Interviewer: The target is protein VAC14 homolog: MQIKHVIQTLSQEFALSQHPHSRKGGLIGLAACSIALGKDSGLYLKELIEPVLTCFNDADSRLRYYACEALYNIVKVARGAVLPHFNVLFDGLSKLAADPDPNVKSGSELLDRLLKVFVLGLRLYF

The starting antibody Fv, numbered sequentially along its heavy (H:) and light (L:) chains, is: VH: QVQLVQSGAELKKPGSSVKVSCKASGYTFTDYSINWVKQAPGQGLEWIGRIDPEEDETHYNQDFKDKATLTVDKSTNTAYMELSSLRSEDTAVYYCARYKKLGLYDWGQGTLVTVSS VL: DIQMTQSPSTLSASVGDRVTITCKASENILSMLSWYQQKPGKAPKLLIYGIDNLQTGVPSRFSGSGSGTDFTLTISSLQPDDFATYYCGQSLSIPYTFGQGTKVEVK

Predicted starting complex, target first:
């Protein structure tokens, strides 16, 4: 599958590399891939979010922030398709809510609000 | 063909230091981190730390923060680990390894460091 | 620190046996799980990365499975070359940690 192979490459060779520039590039690439897929991104959501969630554990606060931004874009595109992944997403966010870096903490709050809007809004209106 | 060739065995007295080298070939040295792993005799594997050669970025296991210092020489594609204030519990085989695709892909042959009085 | 616990510590088996080694992480490590094989006097060798991806050159009798905290390495039909010590390792967060090892020896 050509799409899944592209996502795997962005994940395994870039976002999950020990090399910082590769990780940043991979996070940007995964978000861009999600945007290009549009509503079809839901078909690959596990593959898109798991490497980004892994980067929430990054020792570099800049990479944790980039991971927050990447996940925000992925969730924004996927909307309600995130529901099956809700538990793993909130587990990741709970770790970042206590992050010592204020930019990471602020990014996690924005992402938390976005997730809650899609989950609660979909239930209330759709 | 990727190779990591380590320096030879060392016999050291307590209180001294040792510098183990790891010469890399067969890939772009600055694109991948070098990790260091300790294996005491008859024991398992213990991660010491890693260094990214491009910006000399290091990360250490807290247990080794005051014991090990990781450096690189980009002109010779060589990574170094220096162990200070050697004690008998530092006796081990030390490996360097290149991280790629979620794992330690390429390993050096190991360097035995023996600390005895 | 994420603790990796392997079982069993030692396993006696015969050629042709199906061998199963388990590895448990103290917290969710997502897909950041790898398996290594080590023979006496040699460096470890990567067998499997990302839970279930076989490294190039590793025989297809090796397979990995699991998710989250519970992982398994399986050798479908043990061969003479497979008597060795096996380690799992996580690379989710620093310090990276390994299981204590599982020695597979001749029955």
């Amino acid at each position: 599958m050509q799409i899944k192979h592209v996502i795997q490459t962005l994940s395994q060779e870039f976002a999950l590399s020990q090399h910082p520039h590769s990780r940043k590039g991979g996070l940007i690439g995964l978000a861009a891939c999600s945007i290009a897929l549009g509503k079809d991104s839901g078909l690959y959501l596990k593959e898109l979010i798991e490497p980004v969630l892994t980067c929430f554990n990054d020792a570099d606060s800049r990479l944790r922030y980039y991971a927050c931004e990447a996940l925000y874009n992925i969730v924004k595109v996927a909307r309600g398709a995130v529901l099956p992944h809700f538990n793993v997403l909130f587990d990741g966010l709970s770790k970042l809510a206590a992050d010592p870096d204020p930019n990471v903490k602020s990014g996690s709050e924005l992402l938390d609000r976005l997730l809650k809007v899609f989950v609660l809004g979909l239930r209330l209106y759709f | 063909q990727v190779q990591l060739v380590q320096s030879g065995a060392e016999l050291k007295k307590p209180g001294s230091s040792v510098k183990v080298s790891c010469k890399a070939s067969g890939y772009t040295f600055t694109d991948y981190s070098i990790n260091w792993v300790k294996q005491a005799p008859g024991q398992g594997l213990e991660w010491i730390g890693r260094i990214d050669p491009e910006e000399d970025e290091t990360h250490y296991n807290q247990d080794f923060k005051d014991k090990a210092t990781l450096t690189v020489d980009k002109s010779t594609n060589t990574a170094y680990m220096e162990l200070s204030s050697l004690r008998s519990e530092d006796t081990a085989v030390y490996y360097c390894a290149r991280y790629k695709k979620l794992g330690l892909y390429d390993w050096g042959q190991g360097t035995l460091v023996t600390v005895s009085s | 620190d994420i603790q990796m616990t392997q079982s069993p510590s030692t396993l006696s088996a015969s050629v042709g046996d199906r061998v199963t080694i388990t590895c448990k992480a103290s917290e969710n490590i997502l897909s950041m799980l790898s398996w290594y094989q080590q023979k006496p006097g040699k460096a470890p060798k990567l067998l499997i990365y990302g839970i279930d991806n076989l490294q190039t050159g590793v025989p297809s009798r090796f397979s990995g499975s699991g998710s989250g905290t519970d992982f398994t390495l399986t050798i479908s039909s043990l061969q003479p070359d497979d008597f060795a010590t096996y380690y799992c390792g996580q690379s989710l967060s620093i310090p990276y940690t390994f299981g204590q090892g599982t020695k597979v020896e001749v029955k």

Designer: All structures and outcomes here are computed rather than measured, so real binding may differ.

Interviewer: Does L:M32Q make this a better or a worse binder?

Designer: A far worse one, in the prediction. L:Met32, in CDR-L1, rests against the target's Leu16 and Thr54, whereas the glutamine candidate cannot be placed reliably. A polar amide probably suits that partly hydrophobic patch poorly.

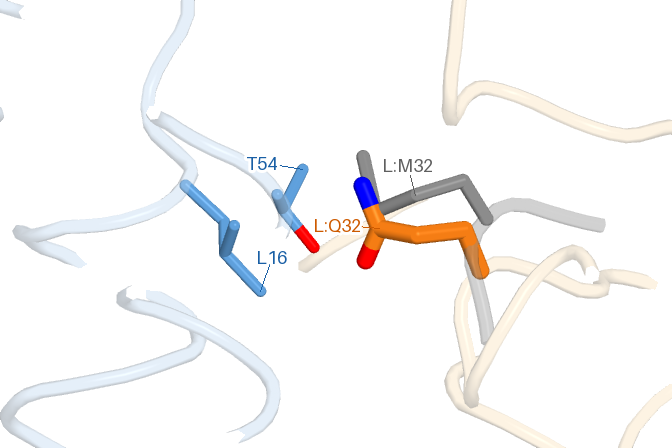
L:M32Q beside target Leu16 and Thr54, with the old side chain gray, the new one orange and target residues blue. Here and below, any dashes link polar atoms that lie close in one sampled model; a bond that most other predictions lack is treated as absent in the text.

Interviewer: True or false: compared with the template, our best design so far, H:E54Q changes binding very little.

Designer: False; predicted binding deteriorates sharply. H:Glu54, in CDR-H2, lies against the target's His19 and hydrogen-bonds to it. Glutamine leaves the binding arrangement uncertain despite its similar shape, suggesting that the negative charge matters.

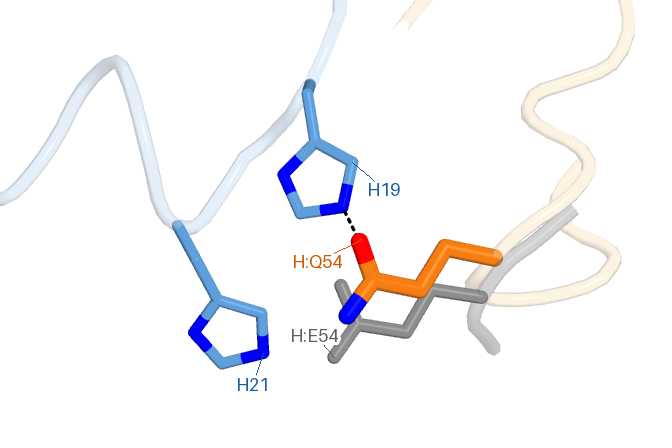
H:E54Q with target His19 and His21.

Interviewer: With H:D31Y, would the binder hold on more firmly?

Designer: No, less firmly, the model says. H:Asp31, in CDR-H1, only grazes the target's His19, yet tyrosine yields no dependable complex. So faint a contact does not explain the loss.

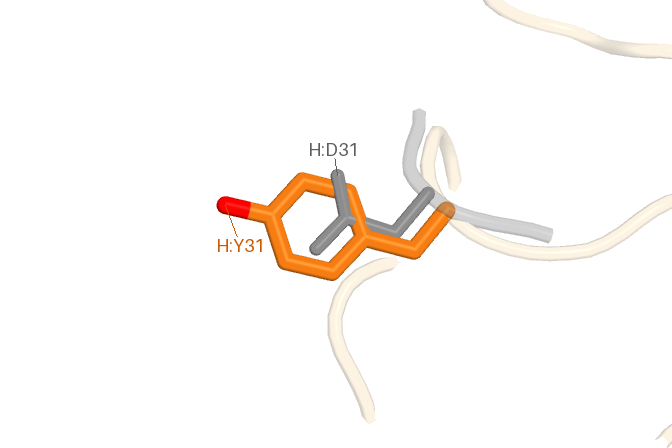
H:D31Y, with no target residue close enough to draw.

Interviewer: How would binding shift with H:E54V, H:E57S and H:K101H together?

Designer: It is expected to weaken greatly, and no clear docking emerges. In the template, H:Glu54 bonds to target His19, H:Glu57 sits near the similarly charged Asp60, and H:Lys101, in CDR-H3, brushes Gln12 and Glu13. Losing H:Glu54 again is a plausible cause, but the replacements cannot be separated.

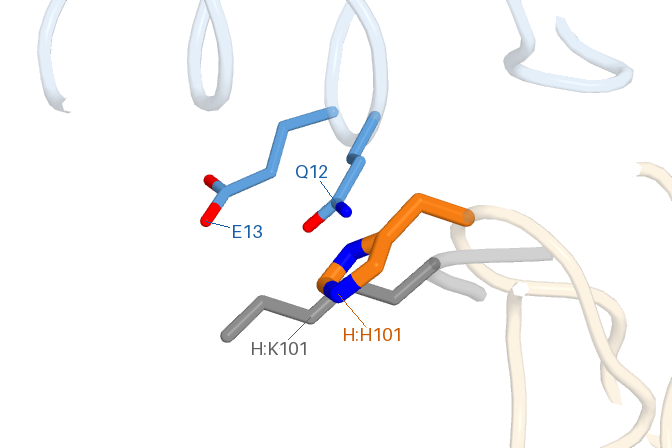
H:K101H, laid onto the template's pose, with target Gln12 and Glu13.

Interviewer: Is the binder better or worse with H:D52S?

Designer: Much worse, by prediction. H:Asp52, in CDR-H2, hydrogen-bonds to the target's His19 and nestles against it and Pro20. With the shorter, neutral serine, the model finds no convincing fit. That target loop seems to favor a second carboxylate.

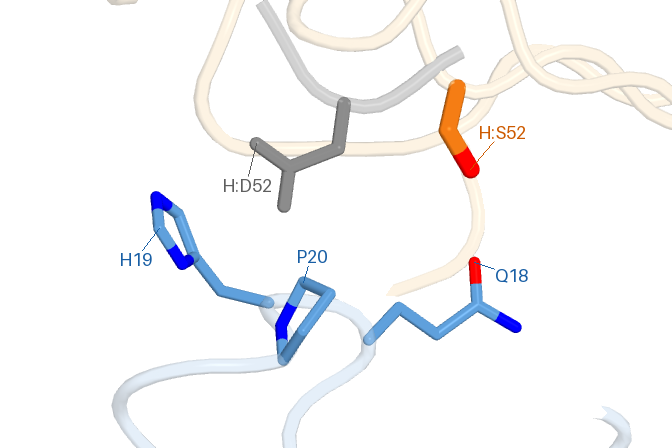
H:D52S with target Gln18, His19 and Pro20.

Interviewer: True or false: H:S33A makes little difference.

Designer: True, as modelled. Serine and alanine at this CDR-H1 position both lean on the target's Gln18, so the hydroxyl appears dispensable. The starting design remains the template.

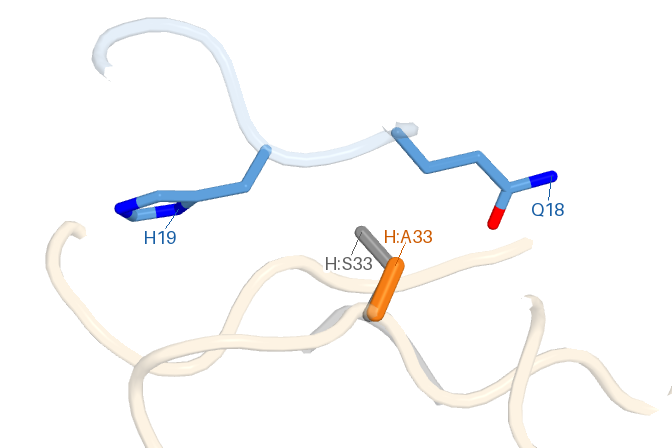
H:S33A with target Gln18 and His19.

Interviewer: Would L:L30Y give a firmer hold?

Designer: Yes, a firmer hold is predicted. L:Leu30, in CDR-L1, contacts the target's helical Leu53 and Thr54. Tyrosine keeps both and also reaches Glu50, so its broad ring probably covers that surface more fully. This candidate becomes the template.

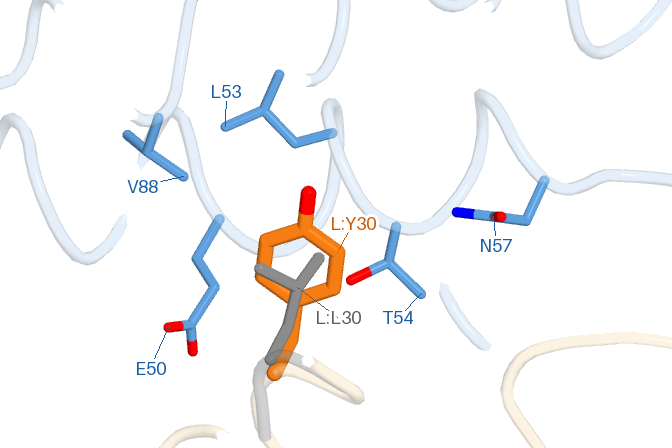
L:L30Y with target Glu50, Leu53, Thr54, Asn57 and Val88.

Interviewer: What happens to binding with H:S33G, H:L102Q and L:L92A?

Designer: It is expected to strengthen. H:Gly33 only skims the target's Gln18, where serine made closer contact. In CDR-H3, H:Leu102 lay against target Gln12 and Leu16; glutamine stays on Leu16 and hydrogen-bonds to Gln12. In CDR-L3, L:Leu92 rested on target Thr54 and Asn57; alanine instead bonds to Asn57 through its own backbone.

Elsewhere, L:Tyr30 reaches target Val88, L:Ser93 meets Asn57 and L:Tyr96 bonds to Gln18, while L:Ser31 loses its bond to Glu50. Smaller side chains may let the loops settle into new hydrogen bonds, though no single replacement can take the credit. All three enter the template.

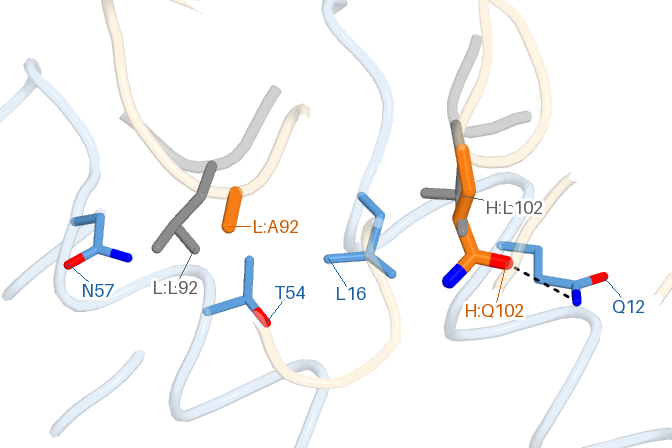
H:L102Q and L:L92A with target Gln12, Leu16, Thr54 and Asn57.

Interviewer: Does L:S93A make a better or a worse binder?

Designer: Neither; the prediction is comparable. Alanine sits against the target's Asn57 as serine does, so this CDR-L3 contact apparently needs no hydroxyl. The template keeps serine.

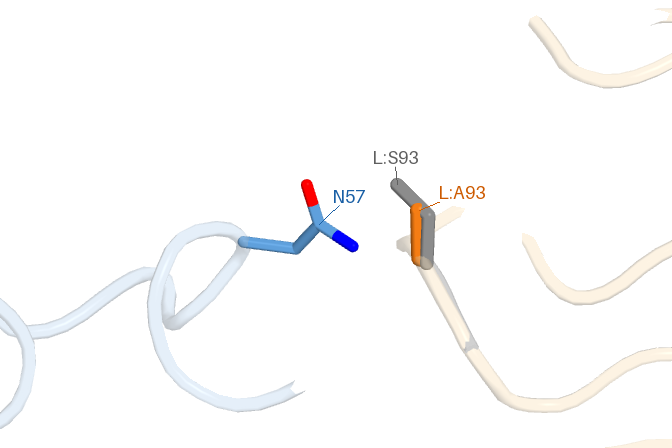
L:S93A with target Asn57.

Interviewer: True or false: H:D52N leaves binding much as it is.

Designer: False; computed binding declines. Asparagine touches the target's His19 but lacks aspartate's hydrogen bond to it and its contact with Pro20. H:Glu54 also loses its His19 bond, while H:Lys101 and L:Tyr30 stop packing against target Glu13 and Glu50, respectively. Since serine also fared badly, the charge probably matters here.

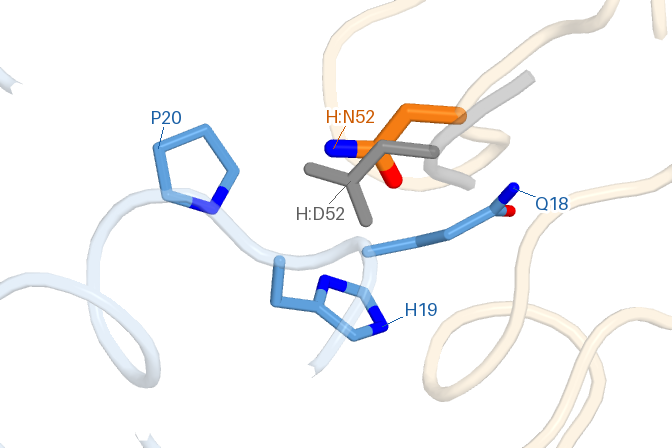
H:D52N with target Gln18, His19 and Pro20.

Interviewer: Would the grip be tighter with H:K101R, L:Y30F and L:A92L?

Designer: No, looser, according to the model. Arginine preserves lysine's salt bridge to target Glu13 and adds contact with Gln12, but neighboring H:Gln102 loses its bond to Gln12. Phenylalanine keeps target Leu53, Thr54 and Val88 but lets go of Glu50. Leucine trades the backbone bond to target Asn57 for packing against Thr54 and Asn57. The lost hydrogen bonds may outweigh the extra packing, though the cause is not isolated.

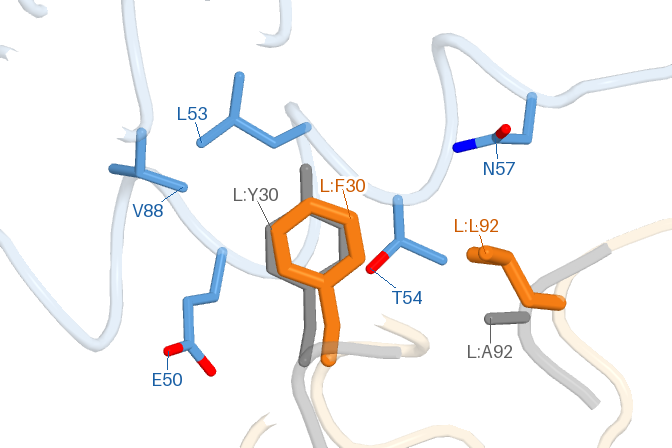
L:Y30F and L:A92L with target Glu50, Leu53, Thr54, Asn57 and Val88.

Interviewer: How would binding respond to H:I34V, H:R50T and L:Y49I?

Designer: It is predicted to weaken. Valine, like isoleucine, hardly reaches the target's Gln18. H:Arg50, in CDR-H2, lies on Gln18 near the target's equally positive Arg23; threonine removes that charge pairing, stays on Gln18 and adds a hydrogen bond to it. In the framework, isoleucine gives up tyrosine's faint touch on target Gln12. These contacts do not account for the decline.

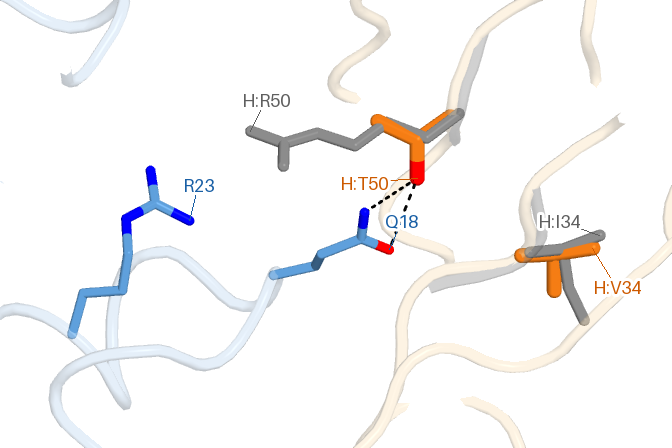
H:R50T and H:I34V with target Gln18 and Arg23.

Interviewer: Better or worse with H:D31N?

Designer: Neither; modelled binding is similar, and the template stands. Aspartate grazes the target's His19, and asparagine grazes both Ser17 and His19. Charge seems unimportant at this edge, so the earlier trouble with tyrosine may reflect its bulk.

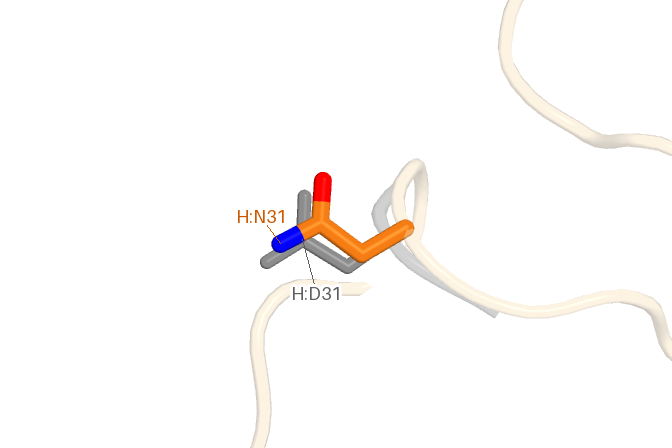
H:D31N, with no target residue close enough to draw.

Interviewer: True or false: H:G33D, H:Q102L and L:Y30F together change little.

Designer: False; predicted binding falls steeply. Aspartate presses against the target's Gln18, which glycine only skimmed. Leucine contacts target Gln12 and Leu16 but cannot make glutamine's hydrogen bond, while phenylalanine retains all of tyrosine's partners. L:Tyr96 gains packing with target Gln18, and L:Ala92 loses its backbone bond to Asn57. A charge crowded beside Gln18 could be costly, as could the missing bonds, but this candidate cannot distinguish them.

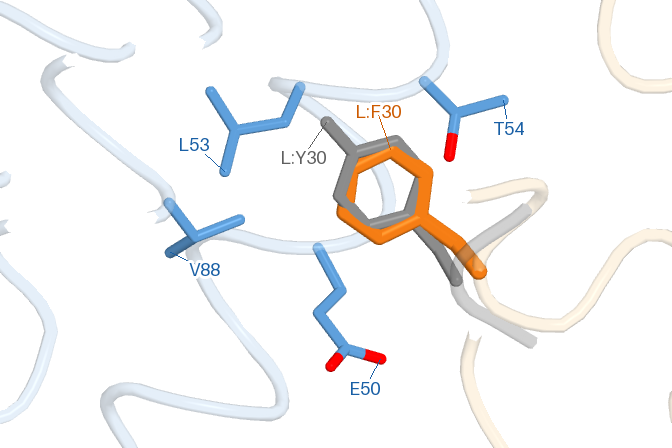
L:Y30F with target Glu50, Leu53, Thr54 and Val88.

Interviewer: Would the binder hold on more firmly with H:G103A?

Designer: Yes, more firmly, in the model. Neither glycine nor alanine at this CDR-H3 position contacts the target consistently. However, H:Tyr99 now hydrogen-bonds to the backbone of target Leu16 and rests against Ser17. Alanine restricts backbone motion more than glycine, so it may steady the loop in a useful shape. It joins the template.

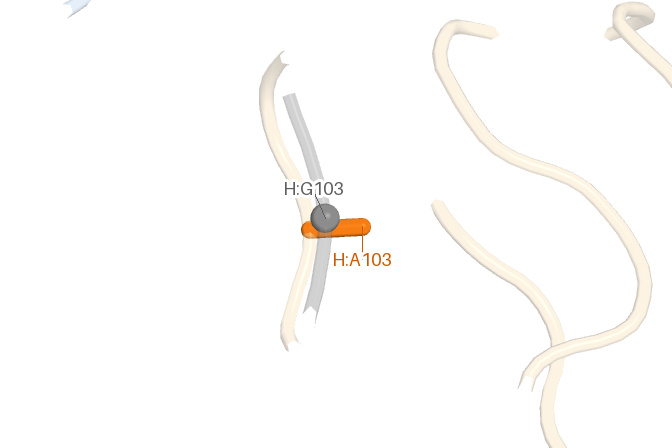
H:G103A, with no target residue close enough to draw.

Interviewer: Which design comes out best overall?

Designer: The one carrying H:S33G, H:L102Q, H:G103A, L:L30Y and L:L92A. It is predicted to bind far better than the start, with moderate confidence in its interface. Its sequence is: VH: QVQLVQSGAELKKPGSSVKVSCKASGYTFTDYGINWVKQAPGQGLEWIGRIDPEEDETHYNQDFKDKATLTVDKSTNTAYMELSSLRSEDTAVYYCARYKKQALYDWGQGTLVTVSS VL: DIQMTQSPSTLSASVGDRVTITCKASENIYSMLSWYQQKPGKAPKLLIYGIDNLQTGVPSRFSGSGSGTDFTLTISSLQPDDFATYYCGQSASIPYTFGQGTKVEVK

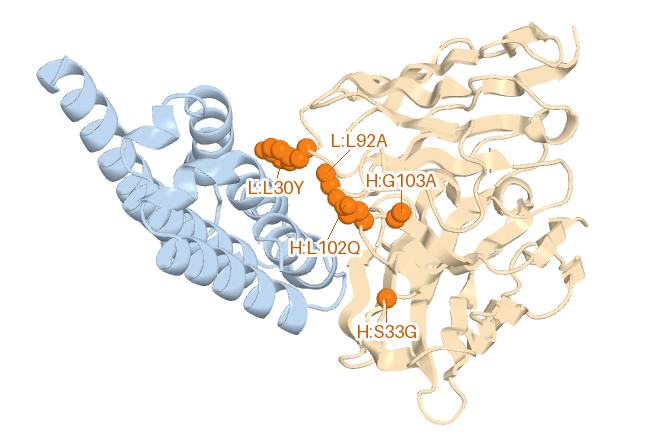
The whole final complex, with the target pale blue, the binder pale orange and side chains that differ from the start as orange spheres.

Interviewer: What does this target want from a binder?

Designer: The predictions favor acidic side chains at H:52 and H:54, bonding to the target's His19, with H:Glu55 engaging His21. Target Gln18 takes hydrogen bonds from H:Asn35 and L:Tyr96, with a small, neutral residue nearby at H:33. In CDR-H3, H:Tyr99 bonds to the target's Leu16 backbone, H:Lys101 pairs with Glu13 and H:Gln102 bonds to Gln12, apparently with indirect help from H:Ala103.

On the light chain, they favor hydrophobic L:Met32 against target Leu16 and Thr54, and tyrosine at L:30 across Glu50, Leu53, Thr54 and Val88. L:Glu27 forms a salt bridge to target Lys95, and the small L:Ala92 bonds through its backbone to Asn57. Support for H:Gly33, H:Gln102 and L:Ala92 comes only from combined replacements.

The predictions argue against neutralizing H:Asp52 or H:Glu54, putting glutamine at L:32 or placing bulky tyrosine at H:31. More tentatively, they discourage aspartate at H:33 and trading the hydrogen bonds at H:102 and L:92 for leucine packing.